Substitutions at the interface between an antibody Fv and a HicB-like antitoxin

The starting design is an antibody Fv of 226 residues that rests its three heavy-chain CDR loops against a helical stretch of its target, the HicB-like antitoxin domain-containing protein of Candidatus Magnetobacterium casensis. All structures and outcomes here are computed predictions, and none is a laboratory measurement.

Target sequence: MLLLKILAKQGIIAESRDYKVLMKLDGGEMREVILYPGEDGYWVVECPSLPGCVSQGKTKKEAIKNIKEAISCYIHALEEDNLPVPKEKFEVSVVVI

Starting design: VH: EVQLVESGGGLVKPGGSLKLSCAASGFTFSYYFMSWVRQTPEKRLELVAHIEAVSGSTYYPDTVKGRFTISRDNAKNTLYLQMSSLKSEDTAMYYCTRNLVGHIVFVYWGQGTTLTVSS VL: DIVMTQSHKFMSTSVGDRVSITCKASQDIGNRLAWYQQRPGQSPKLLIYSASTRNTGVPDRFTGSGSGTDFTFTISSVQAEDLAVYYCQQDYGGTATFGGGTKLEIK

The two are predicted to dock like this:
Amino acid sequence: MLLLKILAKQGIIAESRDYKVLMKLDGGEMREVILYPGEDGYWVVECPSLPGCVSQGKTKKEAIKNIKEAISCYIHALEEDNLPVPKEKFEVSVVVI
Amino acid sequence: EVQLVESGGGLVKPGGSLKLSCAASGFTFSYYFMSWVRQTPEKRLELVAHIEAVSGSTYYPDTVKGRFTISRDNAKNTLYLQMSSLKSEDTAMYYCTRNLVGHIVFVYWGQGTTLTVSS
Amino acid sequence: DIVMTQSHKFMSTSVGDRVSITCKASQDIGNRLAWYQQRPGQSPKLLIYSASTRNTGVPDRFTGSGSGTDFTFTISSVQAEDLAVYYCQQDYGGTATFGGGTKLEIK
Repeated sequence: MLLLKILAKQGIIAESRDYKVLMKLDGGEMREVILYPGEDGYWVVECPSLPGCVSQGKTKKEAIKNIKEAISCYIHALEEDNLPVPKEKFEVSVVVI
Repeated sequence: EVQLVESGGGLVKPGGSLKLSCAASGFTFSYYFMSWVRQTPEKRLELVAHIEAVSGSTYYPDTVKGRFTISRDNAKNTLYLQMSSLKSEDTAMYYCTRNLVGHIVFVYWGQGTTLTVSS
Repeated sequence: DIVMTQSHKFMSTSVGDRVSITCKASQDIGNRLAWYQQRPGQSPKLLIYSASTRNTGVPDRFTGSGSGTDFTFTISSVQAEDLAVYYCQQDYGGTATFGGGTKLEIK
């Protein structure tokens, strides 16, 4: 949420619908991700329902591909360790401050 | 059973190089962030490097940045630490660690391998 | 860098006593705080993460509390095998630094 505030303050998220993406995983599970420009022209993408699950790419398409792989690995690691997998609650909102 | 076995430590002169290895078993290696943590003779603990599972992105503290390189071979379930331009302050026990998912917190530790940098 | 300070290098206690070890962060780190135990001749062992969550297999007598900058690790009834050095460690913002350690001695 802090990063969305920074982007909105800079006017980058004037059309906020472009920065929230609903992602379908290979098992059919849906996860919301937040896609935003980072430094040096890279795109940053993160999955708020999975704390610490962040990735990036030189393009939007690459960043989305990378976060999909990161989400899969994150979930598989939790399952392998018998840890609970956080549920997607569809609570991501982009606000202009 | 998760096992991490470090090897490759030894005695090296200042300015020298050495490569450490860590053989991992008992878990799906490619899922996890891995780290090297060292313990100095004064018993201080220091993160030396970590490497992400998917992206392969790496992190180094300023004390070793430019001199140390962490790498992984997912096919061989092996973590590496290439060290160069070694200094006496690099003398420590080096531990291979597996991170907790979503954290830079070290759940499993190997037995360690000792590096001594001395003339 | 985020500096982690354990103000007591040594603490002495007796079997059955309650003991608390403190750790202070140089900035607000939320709950991103872990505690490790290192017994003589052994590798460190993770006891607590996220300030208060016990790692798998860690006995109930070990608890953690605090948030922000001030954190406390407590052993509710000290056992002889709790002779060890205890380290705090932050993992806020993609970095990790350790406290200097507190050696617990059993009388």

Binder residues carry the prefix H: or L: for the heavy or light chain, and unprefixed residues belong to the target. Numbering is sequential along each chain and follows no antibody scheme.

In CDR-H1, H:Thr28 hydrogen-bonds to Glu80 through both backbone and side chain, and H:Tyr31 lies against His76, Ala77 and Glu80. H:Tyr32 covers Ala77, Glu80 and Asp81, hydrogen-bonding to both acids and to the Ala77 backbone. From CDR-H2, H:Val54 meets Glu69, Ala70 and Cys73. In CDR-H3, H:Arg98 forms a salt bridge with Asp81, and H:Val101 sits against Tyr74, Ala77 and Leu78. Each new design is made from, and compared with, the best so far, called the working design.

With H:p.Leu100Tyr, predicted affinity for the target falls. This CDR-H3 leucine only grazes Leu83, in a target loop, and the tyrosine design cannot be placed reliably on the target. A larger, more rigid ring may fit this edge poorly. The starting design is kept.

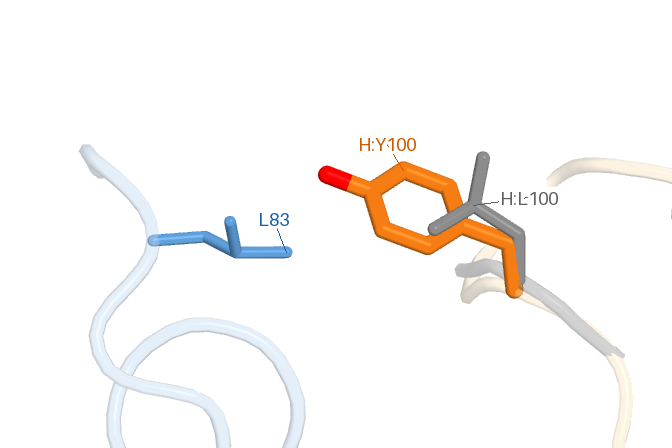
H:p.Leu100Tyr laid onto the earlier design's pose near Leu83, with the old side chain gray, the new one orange and the target residue blue. Throughout, dashed lines are the polar contacts of just the one model drawn; only those that persist from model to model count as bonds in the text.

The short version for H:p.Val101Thr is that better binding is predicted. Threonine keeps valine's contacts with Tyr74, Ala77 and Leu78, so these alone do not explain the gain. It has nearly the same branched shape, and its hydroxyl may suit a partly exposed site. The substitution enters the working design.

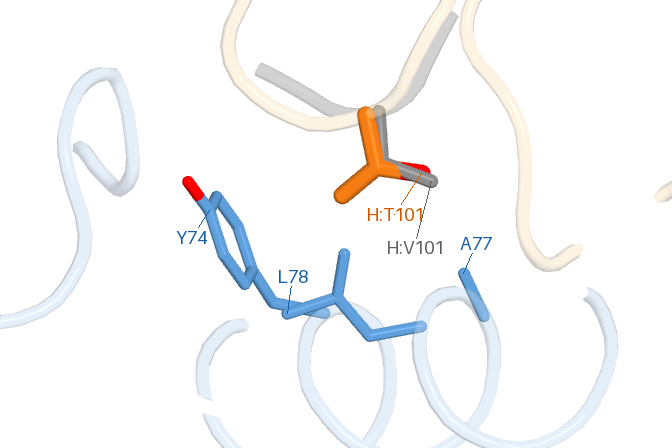
H:p.Val101Thr with target residues Tyr74, Ala77 and Leu78.

Once H:p.Phe27Tyr and H:p.Thr101Trp are made, the modelled interaction is severely undermined. Beforehand, H:Phe27 in CDR-H1 only brushes Glu80, while H:Thr101 fits against the helix; afterwards, no dependable binding arrangement emerges. Crowding by the large indole is plausible, although the two effects cannot be separated. Neither substitution is kept.

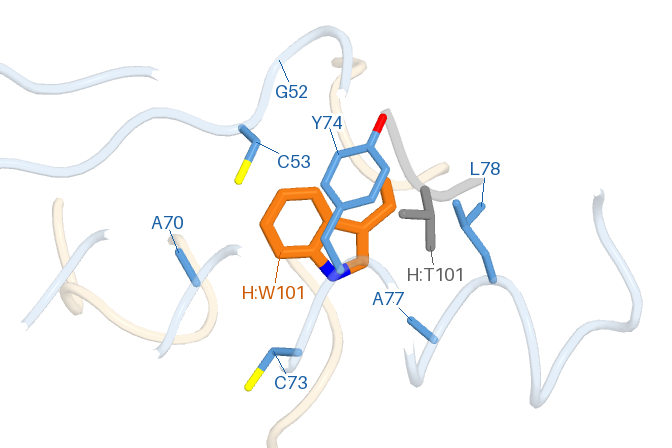
H:p.Thr101Trp among target residues including Cys73, Tyr74, Ala77 and Leu78.

The H:p.Gly102Leu substitution greatly compromises predicted affinity. This CDR-H3 glycine lies just within reach of Pro51 and Tyr74, and with leucine the binder's placement becomes uncertain. The loop may need the clearance or the backbone freedom that glycine provides, and glycine stays.

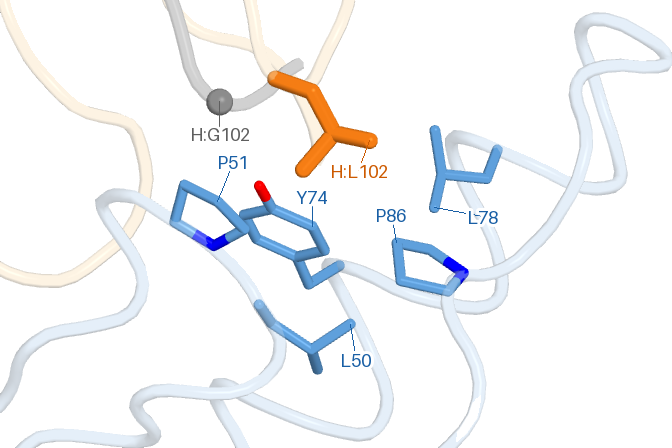
H:p.Gly102Leu with target residues including Pro51, Tyr74 and Leu78.

Together, H:p.Tyr32Leu and H:p.Val54Ile can be regarded as a large downgrade to predicted binding. Leucine lacks the ring and hydroxyl that suit H:Tyr32 to Ala77, Glu80 and Asp81, while isoleucine adds bulk where valine already meets Glu69, Ala70 and Cys73. Either could explain why the complex is no longer well defined. Both are dropped.

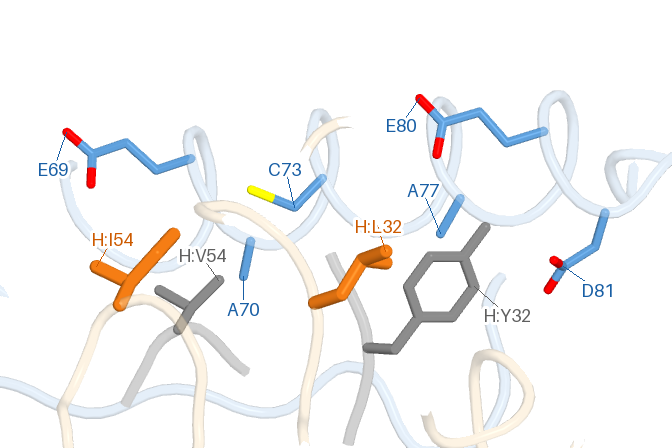
H:p.Val54Ile and H:p.Tyr32Leu with Glu69, Ala70, Cys73, Ala77, Glu80 and Asp81.

The design bearing H:p.Phe27Lys and H:p.Tyr31Leu is compared with the working design, and its computed binding is far worse. In the working design, H:Tyr31 spreads across Cys73, His76, Ala77 and Glu80, a surface leucine may cover less well. Lysine could in principle pair with Glu80, but it replaces a ring that may support CDR-H1. No trustworthy pose is available to distinguish these effects, and the pair is discarded.

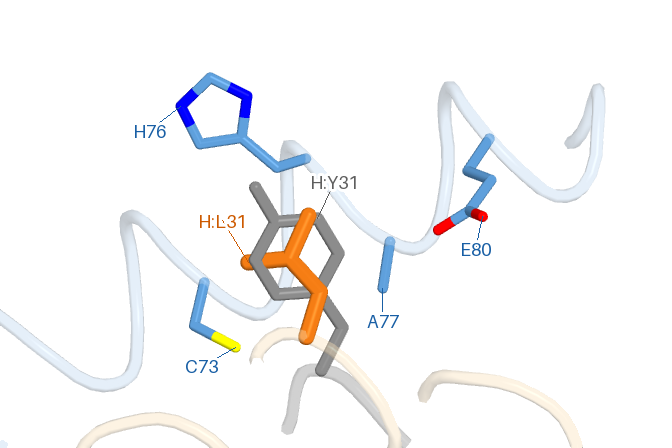
H:p.Tyr31Leu with Cys73, His76, Ala77 and Glu80.

With H:p.Thr28Ile, expected affinity falls sharply. Threonine engages Glu80 through backbone and side chain, whereas the isoleucine design has no reliable placement. Both residues branch at the beta carbon, but only threonine offers a hydroxyl to the carboxylate, which suggests that this polar contact matters. Threonine is retained.

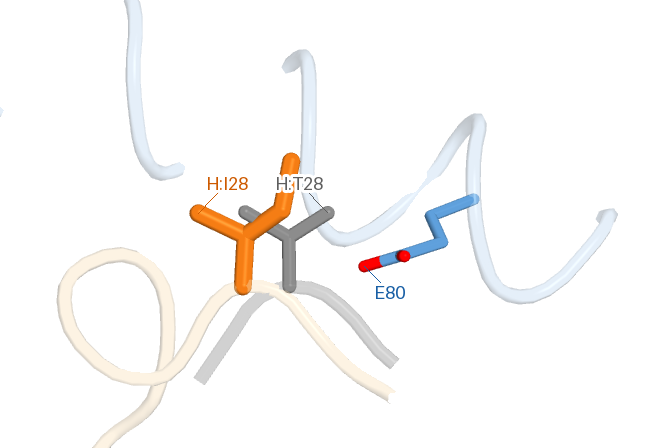
H:p.Thr28Ile beside Glu80.

In brief, H:p.Tyr31Leu with H:p.Gly102Glu is predicted to bind much worse. The pair removes the ring lying along the helix and puts a charged side chain near Pro51 and Tyr74, leaving the new contacts uncertain. Both positions have featured in earlier losses, so neither can take sole blame. The working design is unchanged.

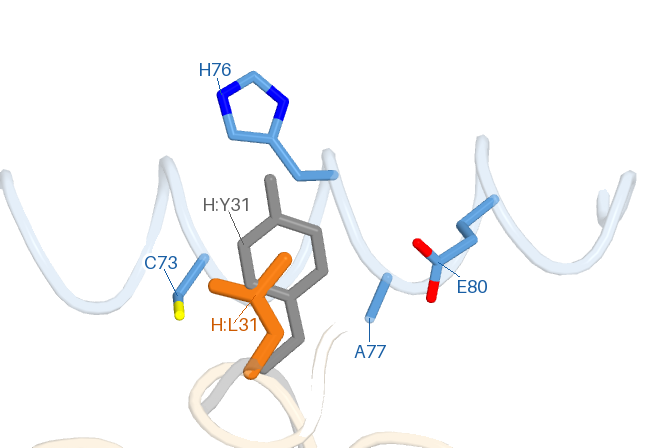
H:p.Tyr31Leu laid onto the earlier design's pose, with Cys73, His76, Ala77 and Glu80.

Once H:p.Arg98Tyr and L:p.Tyr49Glu are introduced, the predicted interaction is greatly weakened. Tyrosine cannot reproduce the arginine's salt bridge to Asp81, while L:Tyr49, a framework residue, has no stable target contact to lose. Removing a positive charge and adding a negative one probably suits this acidic helix poorly, though the modelled complex is too uncertain to confirm it. Neither is carried forward.

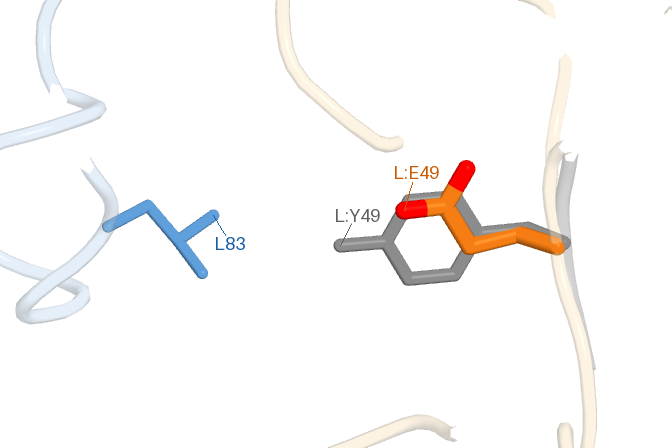
L:p.Tyr49Glu laid onto the earlier design's pose, with Leu83.

The substitutions H:p.Phe33Asn and H:p.Gly56Leu boost predicted affinity. These positions, in CDR-H1 and CDR-H2 respectively, make no persistent target contact before or after, so direct contacts do not explain the result. An effect on loop shape is possible. Both join the working design.

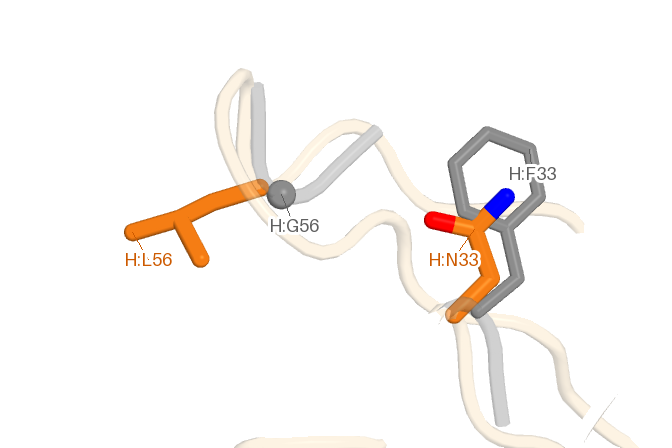
H:p.Phe33Asn and H:p.Gly56Leu, with no target residue close enough to be drawn.

The pairing of H:p.Ser57Leu and H:p.Asn99Phe can be thought of as an upgrade to modelled binding. Where the CDR-H2 serine has no lasting contact, leucine just reaches Gln56 on a target strand. H:99 in CDR-H3 holds no steady contact as either residue. The longer reach of leucine may help, but so might an internal effect of phenylalanine. Both are adopted.

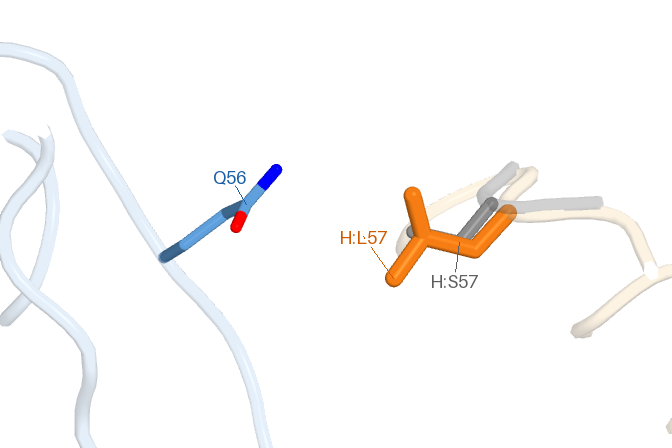
H:p.Ser57Leu beside Gln56.

Set against the working design, the design with H:p.Tyr31Thr and H:p.Thr101Ser is predicted to bind far worse. Both substitutions shrink side chains that rest on the helix, H:Tyr31 on His76 and Ala77, and H:Thr101 on Tyr74, Ala77 and Leu78. The binder loses its well-defined position although both sites still have a hydroxyl, suggesting that the ring, the methyl group or both supply needed packing. The pair is set aside.

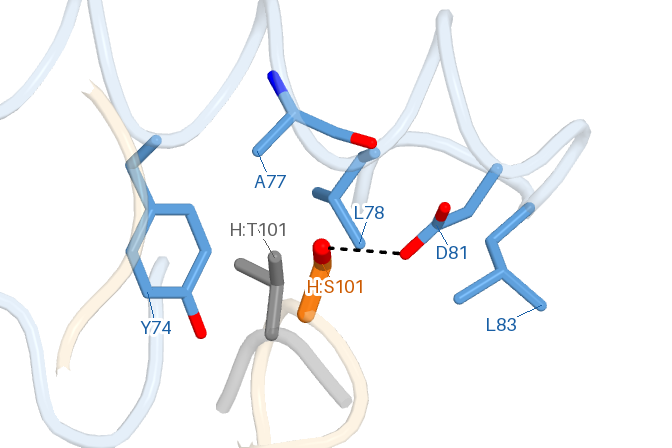
H:p.Thr101Ser with Tyr74, Ala77, Leu78, Asp81 and Leu83.

With H:p.Gly102Trp, computed affinity drops steeply. Glycine only skims Pro51 and Tyr74, whereas tryptophan presses against Tyr74 and Leu78, but neighbouring H:Thr101 loses its own contact with Leu78. New packing can thus accompany a poorer design. As with leucine and glutamate here, a side chain may disturb how CDR-H3 is seated. Glycine again remains.

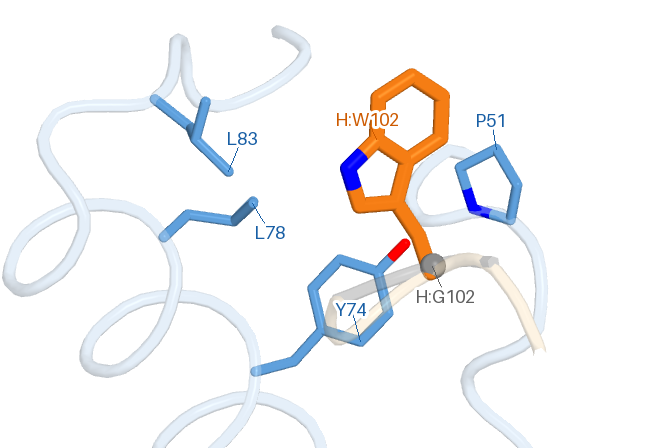
H:p.Gly102Trp with Pro51, Tyr74, Leu78 and Leu83.

For H:p.Ser55Gly, the prediction is, in short, better binding. Neither residue makes steady contact with the target, but the neighbouring CDR-H2 contacts shift. H:Leu56 now rests on Asn66, and H:Leu57 on the target's strand residues Val54 and Ser55, while H:Val54 gives up Cys73. Glycine probably allows a turn that brings both leucines to the surface. It is carried forward.

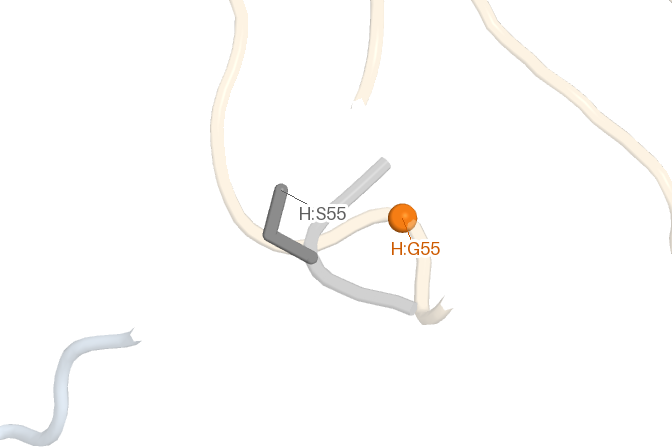
H:p.Ser55Gly, with no target residue near enough to be shown.

Once H:p.Arg98Ile and H:p.Leu100Phe are made, the modelled interaction is badly undermined. Isoleucine has no charge to pair with Asp81, phenylalanine puts a ring where leucine grazes Leu83, and no credible pose results. Each echoes an earlier loss at the same position, though their shares are unknown. Neither is retained.

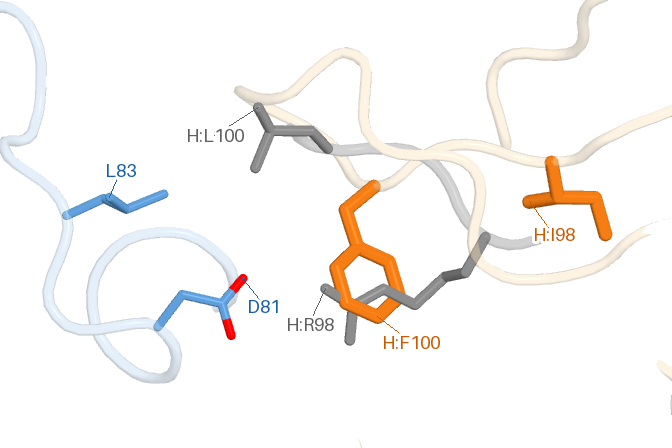
H:p.Leu100Phe and H:p.Arg98Ile with Asp81 and Leu83.

The substitutions H:p.Phe27Trp and H:p.Ala53Gly compromise predicted affinity. Tryptophan, like phenylalanine, only brushes Glu80. In CDR-H2, glycine loses the alanine's contact with Cys73 and H:Val54 loses Ala70, although H:Tyr31 picks up Cys73. The alanine methyl may help seat this loop, but an effect of tryptophan cannot be excluded. Both are dropped.

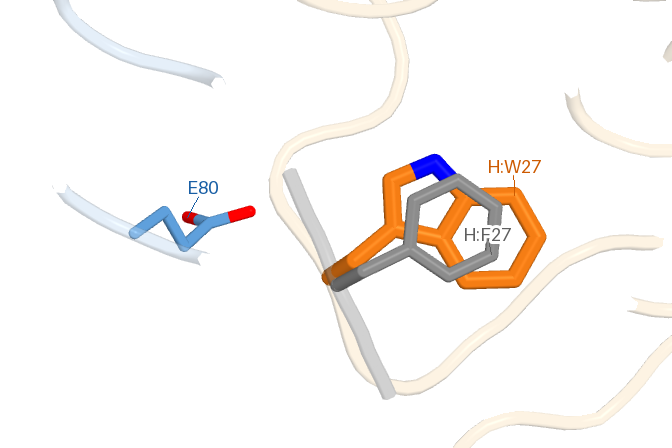
H:p.Phe27Trp beside Glu80.

The best design overall carries H:p.Phe33Asn, H:p.Ser55Gly, H:p.Gly56Leu, H:p.Ser57Leu, H:p.Asn99Phe and H:p.Val101Thr, with the light chain unchanged. It is predicted to bind far better than the starting design, and its interface is modelled with confidence.

Final design: VH: EVQLVESGGGLVKPGGSLKLSCAASGFTFSYYNMSWVRQTPEKRLELVAHIEAVGLLTYYPDTVKGRFTISRDNAKNTLYLQMSSLKSEDTAMYYCTRFLTGHIVFVYWGQGTTLTVSS VL: DIVMTQSHKFMSTSVGDRVSITCKASQDIGNRLAWYQQRPGQSPKLLIYSASTRNTGVPDRFTGSGSGTDFTFTISSVQAEDLAVYYCQQDYGGTATFGGGTKLEIK

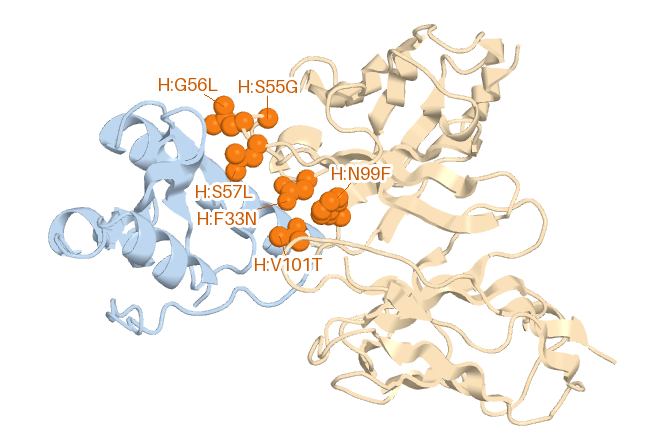
The whole final complex, with the target pale blue, the binder pale orange and the side chains that differ from the start as orange spheres.

Against this target, the predictions favor a binder that meets Glu80 and Asp81 with polar partners: a hydroxyl at H:Thr28, a phenol at H:Tyr32 and a positive charge at H:Arg98. Along the helix they favor an aromatic ring at H:Tyr31, compact side chains at H:Ala53 and H:Val54, and a small, branched, polar one at H:Thr101. Of these positions, only H:28 and H:101 are tested by single substitutions. They also favor a flexible H:Gly55 followed by leucines that reach Asn66 and the target strand, along with H:Asn33 and H:Phe99, whose individual contributions are unresolved. They disfavor removing the partners of the acidic pair, trimming side chains that lie on the helix, placing aromatic rings at H:100 or H:101, and replacing H:Gly102 with a larger residue.